The binder covered a mixed surface on its target, a bacterial transcription activator effector binding domain-containing protein. An acidic helix ran along one part of the site, strands contributed tyrosines and a glutamate, and loops presented several exposed hydrophobic side chains.

Target sequence: MNAKEPHRRVVADQHIISVNRRVSVDGLDEFIDEAMNGMARLLEGNGYPFVIYHDGLTVDSPGTVEVCQPIDPDFGRRLELPEGIIRRVEPEHVEAWVTVSRAELAFPEIDEIYAGLDADLTDRGWQRNGAPREVYWGEWNDAAIDDPTCDVCFPVVPYPDEM

The binder was a nanobody of 122 residues, with this starting sequence: EVQLVESGGGVVQPGGSLRLSCAASGFIFSRHDMYWYRQAAGIERELIASIIGDDYTKYVDSVKGRFTISRDNSENTMYLQMNSLRAEDTGLYYCASFPKRGALAGLELFYWGQGTLVTVSS

In silico complex, binder last:
């Protein structure tokens, strides 16, 4: 068992702006960088940007990826958004999460990270309840590659007690 | 079309050196992490060196201090400098790539080359 022990937290409703696109594996890193940089030029956010992986991506098949920036709801209502950026509420949820470095987000460590998250859910009587996400609270481009920089997260719910 | 083409393998005496190259095309090379695997006869392919981002390198213990992985993003090429070669280094050497970003957990395949043979014999 690798050293990462998952935690759980409640995430309140978040007002966000986001960019949502079907992307291939090859285009993923560029898309995330472009979307985050583009939103950072529009406004000062109210919280850490995060990425939702709505579908699985494979080498052969693109998936829907959404890059999200939390905003102050009052400020965000008055902002005119460029084409391709939307405004929405990301609903409240409970998530399981673990903090990782860029090196741990890379193959092969990332497989162990997800396996550890899944094993912990099973052991504690929880199940996944939504798309995985990454919360980029650190200085992704400037941090040392083995320094902690983001959280890998899954929305979760408990198993029904009576079952 | 994605291609990874290894070169630089050959026959060398123990204590000798070889430099392997992996030429990449068909994807944005600078946005991939790069890997060297080797496969000796009758053994499963093993990861021996990786370069994450531009310069974060990792090695298995059996090659540390003898092998150096590097990359040149302007040439779309990864290298493996192999020094102080030993008989047990004999095998087929593969390059592989994996796109940057963590949500790609569970990808069962990433891009692979065909391999280049290294034979260390007296």
């Amino acid at each position: 068992m690798n050293a990462k022990e998952p935690h759980r937290r409640v995430v309140a409703d978040q007002h966000i702006i986001s960019v949502n696109r079907r992307v291939s594996v090859d285009g993923l890193d560029e898309f995330i960088d472009e979307a985050m940089n583009g939103m950072a030029r529009l406004l000062e956010g109210n919280g850490y940007p995060f990425v939702i992986y709505h579908d699985g991506l494979t080498v052969d098949s693109p998936g829907t990826v959404e890059v999200c920036q939390p905003i102050d709801p009052d400020f965000g209502r008055r902002l005119e958004l460029p084409e391709g950026i939307i405004r929405r509420v990301e609903p409240e949820h409970v998530e399981a999460w673990v903090t990782v470095s860029r090196a741990e987000l890379a193959f092969p460590e990332i497989d162990e990270i997800y396996a550890g998250l899944d094993a912990d859910l099973t052991d504690r009587g929880w199940q996944r309840n939504g798309a995985p996400r990454e919360v980029y609270w650190g200085e992704w481009n400037d941090a040392a590659i083995d320094d902690p920089t983001c959280d890998v997260c899954f929305p979760v719910v408990p198993y029904p007690d009576e079952m | 079309e994605v291609q990874l083409v290894e070169s630089g393998g050959g026959v060398v005496q123990p204590g000798g050196s070889l430099r392997l190259s992996c030429a990449a095309s068909g994807f944005i090379f600078s946005r991939h992490d790069m890997y060297w695997y080797r496969q000796a006869a009758g053994i499963e392919r093993e990861l021996i060196a990786s370069i994450i981002g531009d310069d974060y390198t990792k090695y298995v213990d059996s090659v540390k201090g003898r092998f150096t992985i590097s990359r040149d993003n302007s040439e779309n090429t990864m290298y493996l400098q192999m020094n102080s070669l030993r008989a047990e280094d004999t095998g087929l050497y593969y390059c592989a790539s994996f796109p940057k970003r963590g949500a790609l957990a569970g990808l069962e395949l990433f891009y692979w080359g065909q391999g280049t043979l290294v034979t260390v014999s007296s």

Residues are numbered sequentially along each chain, without an antibody numbering scheme. Every structure and every effect on binding was computed, and none was measured. Each step applied one or more changes to the best design so far, called the incumbent.

## Step 1: R101Y, L107E and L109F

All three changes fell in the binder's CDR3 loop. R101 had formed salt bridges with the target's D29 and D33, hydrogen-bonded to Y136 and rested against L28, I32 and W140. Binder L107 had touched target T58, while L109 only grazed target V59.

Predicted affinity came out flat, and the starting design remained the incumbent. Y101 occupied much the same site and hydrogen-bonded to target D33, E107 lay against target F107, and F109 reached target L57. Tyrosine seemed a workable substitute for arginine, although gains and losses among the changes could have cancelled.

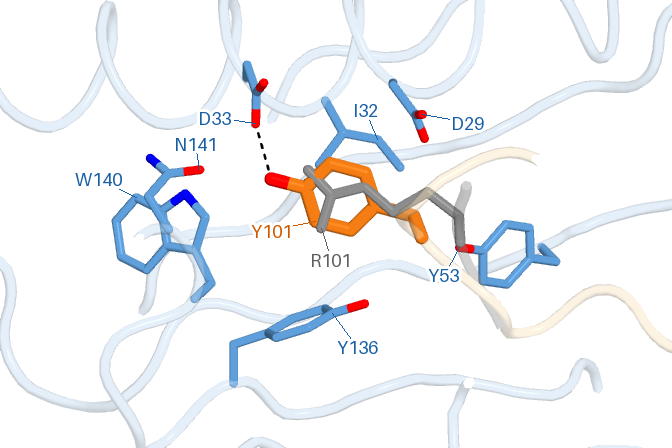
R101Y among target D29, I32, D33, Y136 and W140, with the old side chain in gray, the new one in orange and target residues in blue. These views use one predicted model apiece and draw its polar contacts as dashes; the text goes by what most predictions agree on, which may be fewer bonds.

## Step 2: R31G, G102H and A103I

In CDR1, the binder's R31 had paired with target D29 and D33. In CDR3, G102 had skimmed the surface around target I110, and A103 had touched target Y53 while its backbone bonded to E134.

Here the changes lowered predicted binding, and they were dropped. G31 had no stable contact, H102 leaned on target I110, and I103 only brushed target Y114. Losing the salt bridges or crowding the loop with larger residues could each explain the decline.

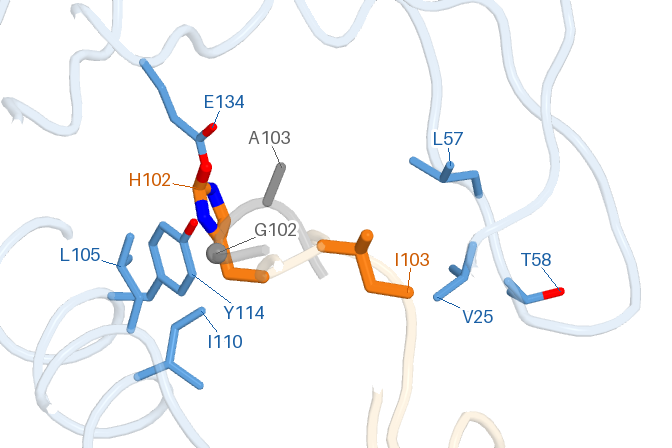
A103I and G102H, with target residues including L105, I110, Y114 and E134.

## Step 3: F98M, P99Y and G106N

Three changes were made to the binder's CDR3. F98 had rested on target F107, P99 had sat against target V25, and the backbone of G106 had bonded to target D111.

The outcome was a steep decline in predicted binding, so the incumbent stayed. The variant could not be placed reliably on the target, leaving no new contacts to read. Proline and glycine both shape backbones, so a distorted loop was plausible, but no single change could be blamed.

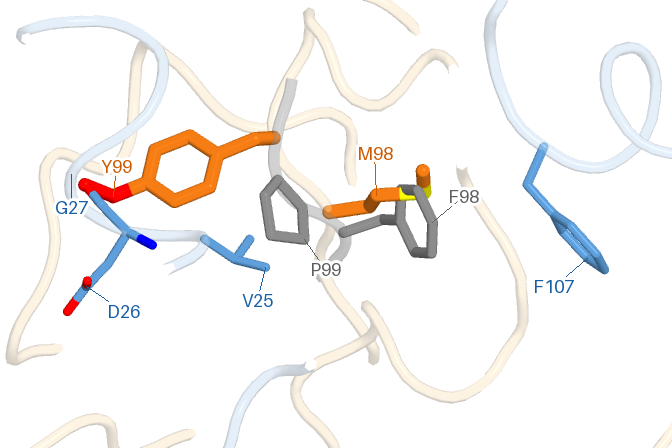
P99Y and F98M, with target V25, D26, G27 and F107.

## Step 4: P99I

This time the binder's P99, the neighbor of target V25, was changed alone, to isoleucine.

The binder with P99I was predicted to be a far weaker hit than the incumbent and was set aside. Again, no trustworthy bound arrangement emerged. Isoleucine is hydrophobic enough to suit a valine partner, which suggested that proline's compact ring or its restraint on the backbone mattered more than greasiness.

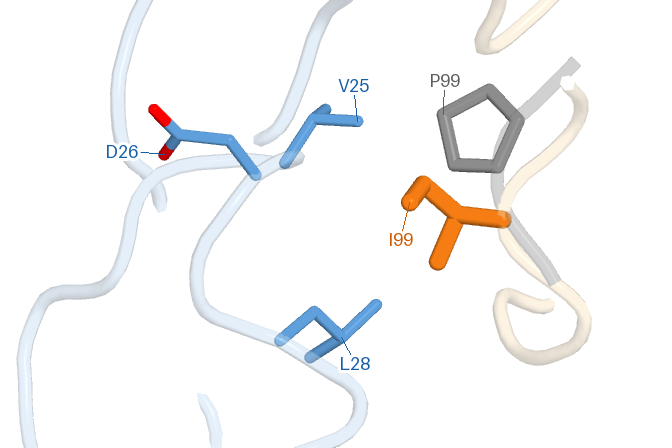
P99I, with target V25, D26 and L28.

## Step 5: R101N

Asparagine replaced the binder's R101, whose long side chain had spanned target L28, I32 and W140 and paired with acidic D29 and D33.

Predicted affinity went down, and the change was not kept. N101 still touched target W140 and hydrogen-bonded to D29, and its backbone bonded to Y53. The salt bridges and the contacts with target L28, I32 and Y136 were gone, so this site probably preferred a side chain with more reach.

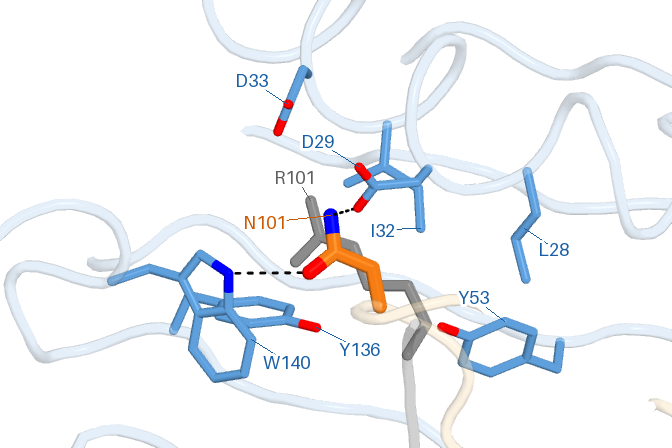
R101N among target L28, D29, I32, D33, Y53, Y136 and W140.

## Step 6: I28T

The binder's I28, in CDR1, had made only glancing contact with target E30. Threonine kept its branched shape in a smaller, polar form.

Here I28T raised predicted binding, and the variant became the incumbent. The backbone of T28 hydrogen-bonded to target D26, and binder F27 settled against the same residue, although binder Y111 lost its bond there. A polar side chain probably suited this acidic helix better than a hydrophobic one with little to cover.

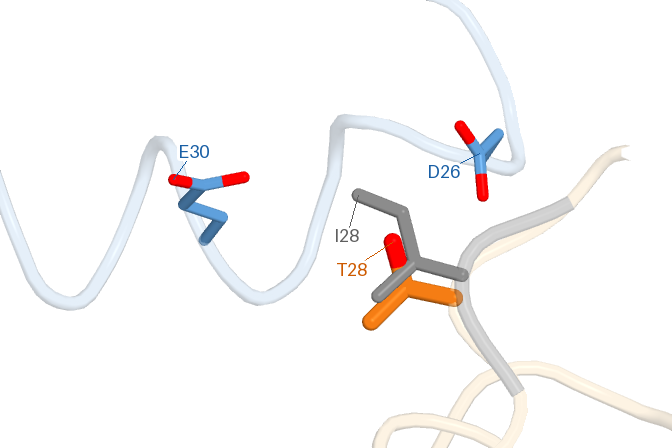
I28T beside target D26 and E30.

## Step 7: R31H, R101Y and L107W

The binder had two arginines and a leucine exchanged for aromatic residues. R31 and R101 had both formed salt bridges with target D29 and D33, and in this incumbent L107 lay against target F107.

The outcome was an improvement in predicted binding, and all three changes were carried forward. H31 hydrogen-bonded to target E30, as did binder T28. Y101 fitted among target L28, D29, I32, Y136 and W140 and bonded to D33, while W107 stayed on target F107.

Binder K100 now formed a salt bridge with target D33, perhaps compensating for the departed arginines. The gain belonged to the set, since none of these changes was tested alone.

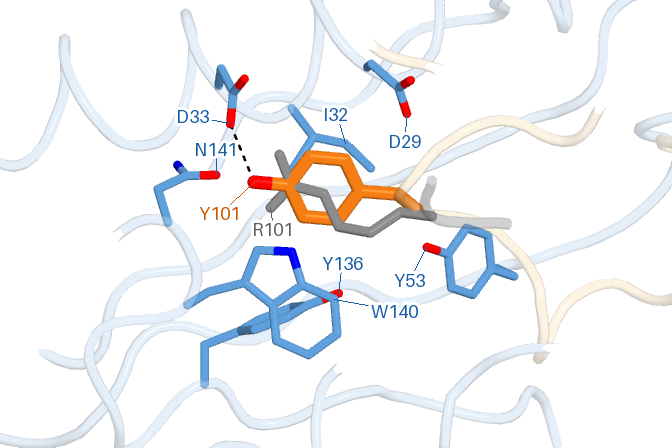
R101Y, with target D29, I32, D33, Y53, Y136, W140 and N141.

## Step 8: P99A

Alanine replaced the binder's P99, which by now nestled against both V25 and L28 of the target.

The alanine variant was a much weaker predicted hit than the incumbent, so proline stayed. A99 hardly reached target V25 and D29. Farther along CDR3, L104 lost its backbone bond to target Y114, and A105 lost contact with target Y53. With both a small and a bulky replacement faring badly, the likeliest reading was that proline set the shape of the loop.

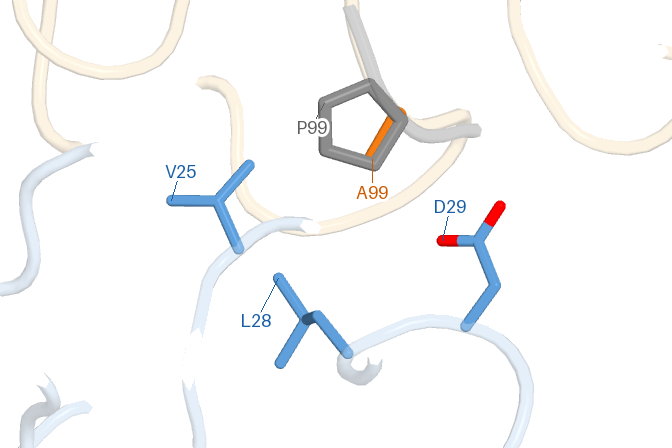
P99A beside target V25, L28 and D29.

## Step 9: L109M

The binder's L109, in CDR3, had covered target V25 and L57. Methionine offered a more flexible side chain of similar size.

Computed affinity was level, and leucine was retained. M109 touched the same target residues, suggesting that this hydrophobic patch was not particular about shape.

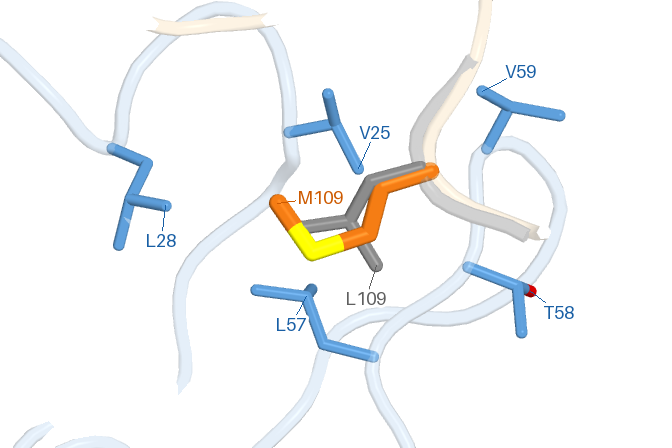
L109M among target V25, L28, L57, T58 and V59.

## Step 10: D33N, L104D and Y111H

The binder's own D33, in CDR1, had formed a salt bridge with target R102. In CDR3, L104 had sat in a pocket lined by target Y53, Y114, P132, R133, E134, V152 and F154. Binder Y111 had touched target V25 and V59 and bonded to the backbone of D26.

Here the changes sharply lowered predicted binding and were discarded. The modelled complex was too uncertain to assign contacts. Burying a negative charge near target E134 was one possible cause, but the removal of the binder's D33 charge or the smaller ring at 111 could also have contributed.

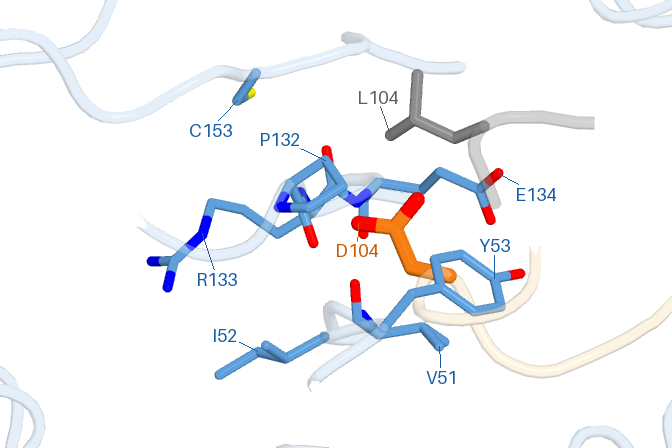
L104D, with the variant laid onto the earlier design's pose, near target residues including Y53, P132, R133 and E134.

## Step 11: L104V

A single change shortened the binder's L104 to valine, in the pocket bounded by target Y53, Y114 and E134.

The outcome was essentially no change in predicted binding, and the incumbent held. V104 no longer reached target R133 or V152, but the binder's backbone at 102, 103 and 104 gained hydrogen bonds to target E134. Those bonds may have offset the reduced packing.

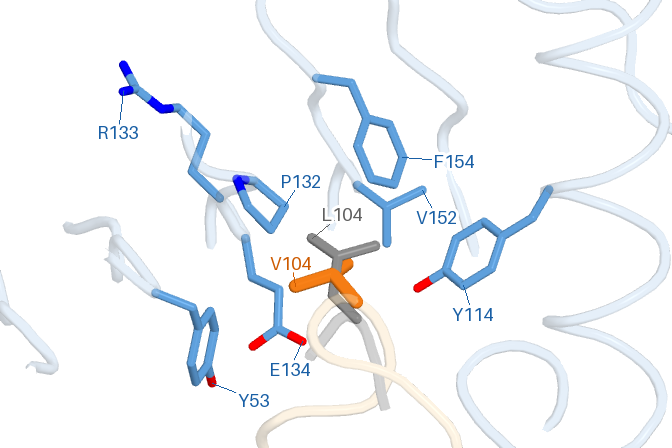
L104V among target Y53, Y114, P132, R133, E134, V152 and F154.

## Step 12: L104S

The same binder leucine, with its broad pocket contacts and backbone bond to target Y114, was next changed to serine.

The binder with L104S was predicted to be a stronger hit and became the incumbent. S104 touched target Y53, hydrogen-bonded to Y114 and E134, and also held E134 through its backbone. The pocket had looked like a home for leucine, but its lining included polar groups. A small, neutral hydroxyl could probably satisfy them in a way valine could not, without the charge that aspartate brought.

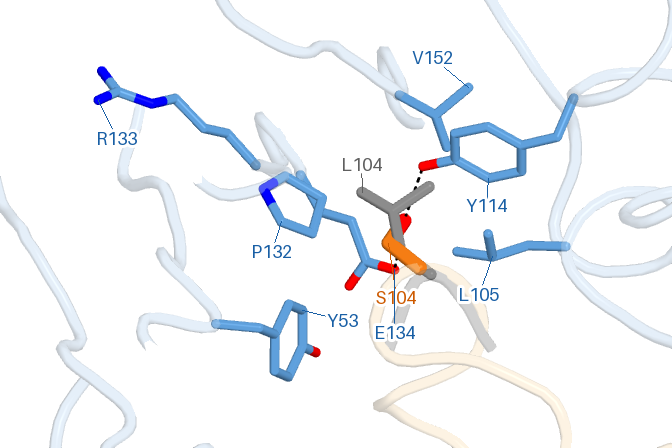
L104S, with target residues including Y53, Y114, P132 and E134.

## Step 13: K58Y

Tyrosine replaced the binder's K58 in CDR2. The lysine had paired with target E109 and hydrogen-bonded to the backbone of F107.

Predicted affinity stayed about flat, so lysine remained. Y58 gave up those interactions and lay against target P108, while binder Y56 lost its hydrogen bond to target D146. Ring packing apparently made up for the lost polar contacts without surpassing them.

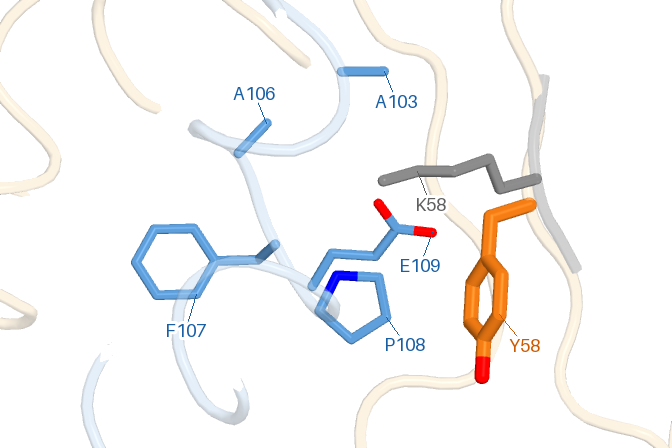
K58Y near target A103, A106, F107, P108 and E109.

## Step 14: W107E

The binder's W107, which had leaned on the target's F107, was changed to glutamate.

Here W107E kept predicted binding steady and was not adopted. E107 still touched target F107, despite sitting near the like charge of target D111. Tolerance of such a different side chain suggested that the tryptophan ring contributed little of its own.

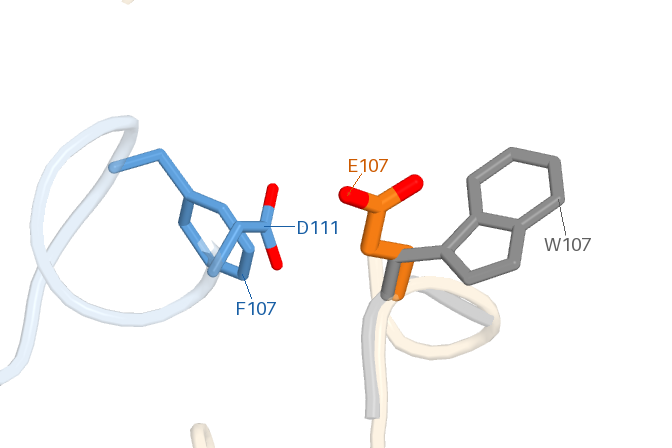
W107E beside target F107 and D111.

## Step 15: Y111F

This change removed the hydroxyl from the binder's Y111, which had bonded to the backbone of target D26 while its ring covered V25 and V59.

The predicted outcome was no real change in binding, and tyrosine stayed. F111 rested against target V25, D26 and V59 without the hydrogen bond, so the ring probably did most of the work.

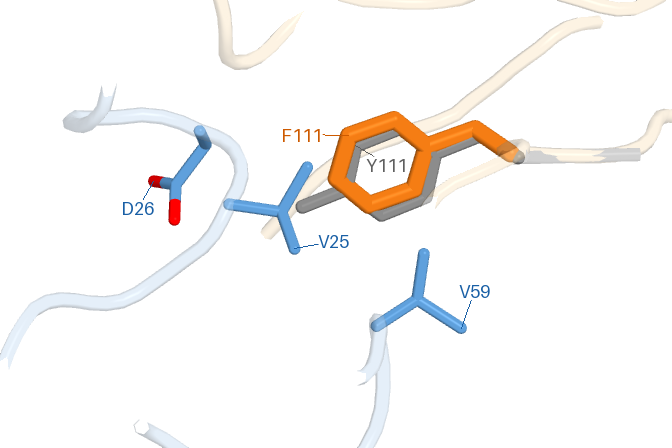
Y111F against target V25, D26 and V59.

## Step 16: F98L

Leucine replaced the binder's F98, near the beginning of CDR3, where the aromatic ring had met target F107.

The binder with F98L was a weaker predicted hit than the incumbent and was rejected. L98 still touched target F107, and binder Y56 lost its bond to target D146. The contacts did not fully explain the drop, though a flat ring may have fitted the target's phenylalanine better than a branched chain.

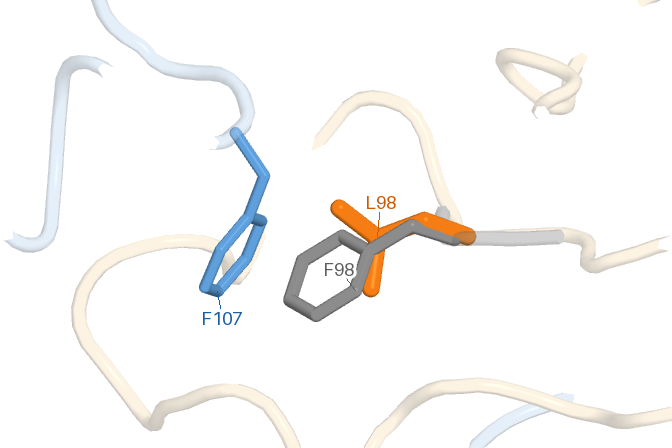
F98L beside target F107.

## What the target asked of a binder

The best design in the series was the one from step 12, carrying I28T, R31H, R101Y, L104S and L107W. Its predicted binding was far better than that of the start, and its interface was modelled with confidence.

Final sequence: EVQLVESGGGVVQPGGSLRLSCAASGFTFSHHDMYWYRQAAGIERELIASIIGDDYTKYVDSVKGRFTISRDNSENTMYLQMNSLRAEDTGLYYCASFPKYGASAGWELFYWGQGTLVTVSS

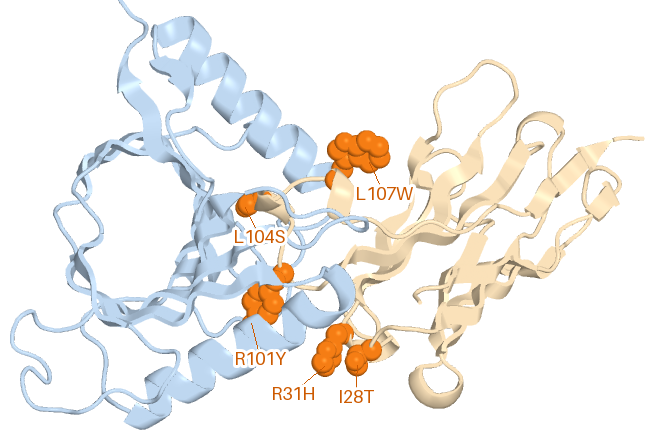
The whole final complex, with the target in pale blue, the binder in pale orange and the side chains that differ from the start as orange spheres.

Above all, the predictions favored proline at binder position 99, against target V25 and L28. They preferred phenylalanine to leucine at 98, facing target F107, and serine to leucine or valine at 104, where it could bond to target Y114 and E134. At 101 they favored a large side chain with a polar tip, tyrosine or arginine, able to span target I32 and W140 and reach D33.

Along the acidic helix, the favored design offered polar partners: threonine at binder position 28, histidine at 31 and lysine at 100, though only the threonine was tested alone. There was more freedom elsewhere in the binder, with comparable predictions for lysine or tyrosine at 58, tryptophan or glutamate at 107, leucine or methionine at 109, and tyrosine or phenylalanine at 111.

The predictions argued against replacing the binder's P99, shortening residue 101 or removing the ring at 98. Glycine at 31, bulk at 102 and 103, and a negative charge at 104 also looked risky, but each appeared only alongside other changes.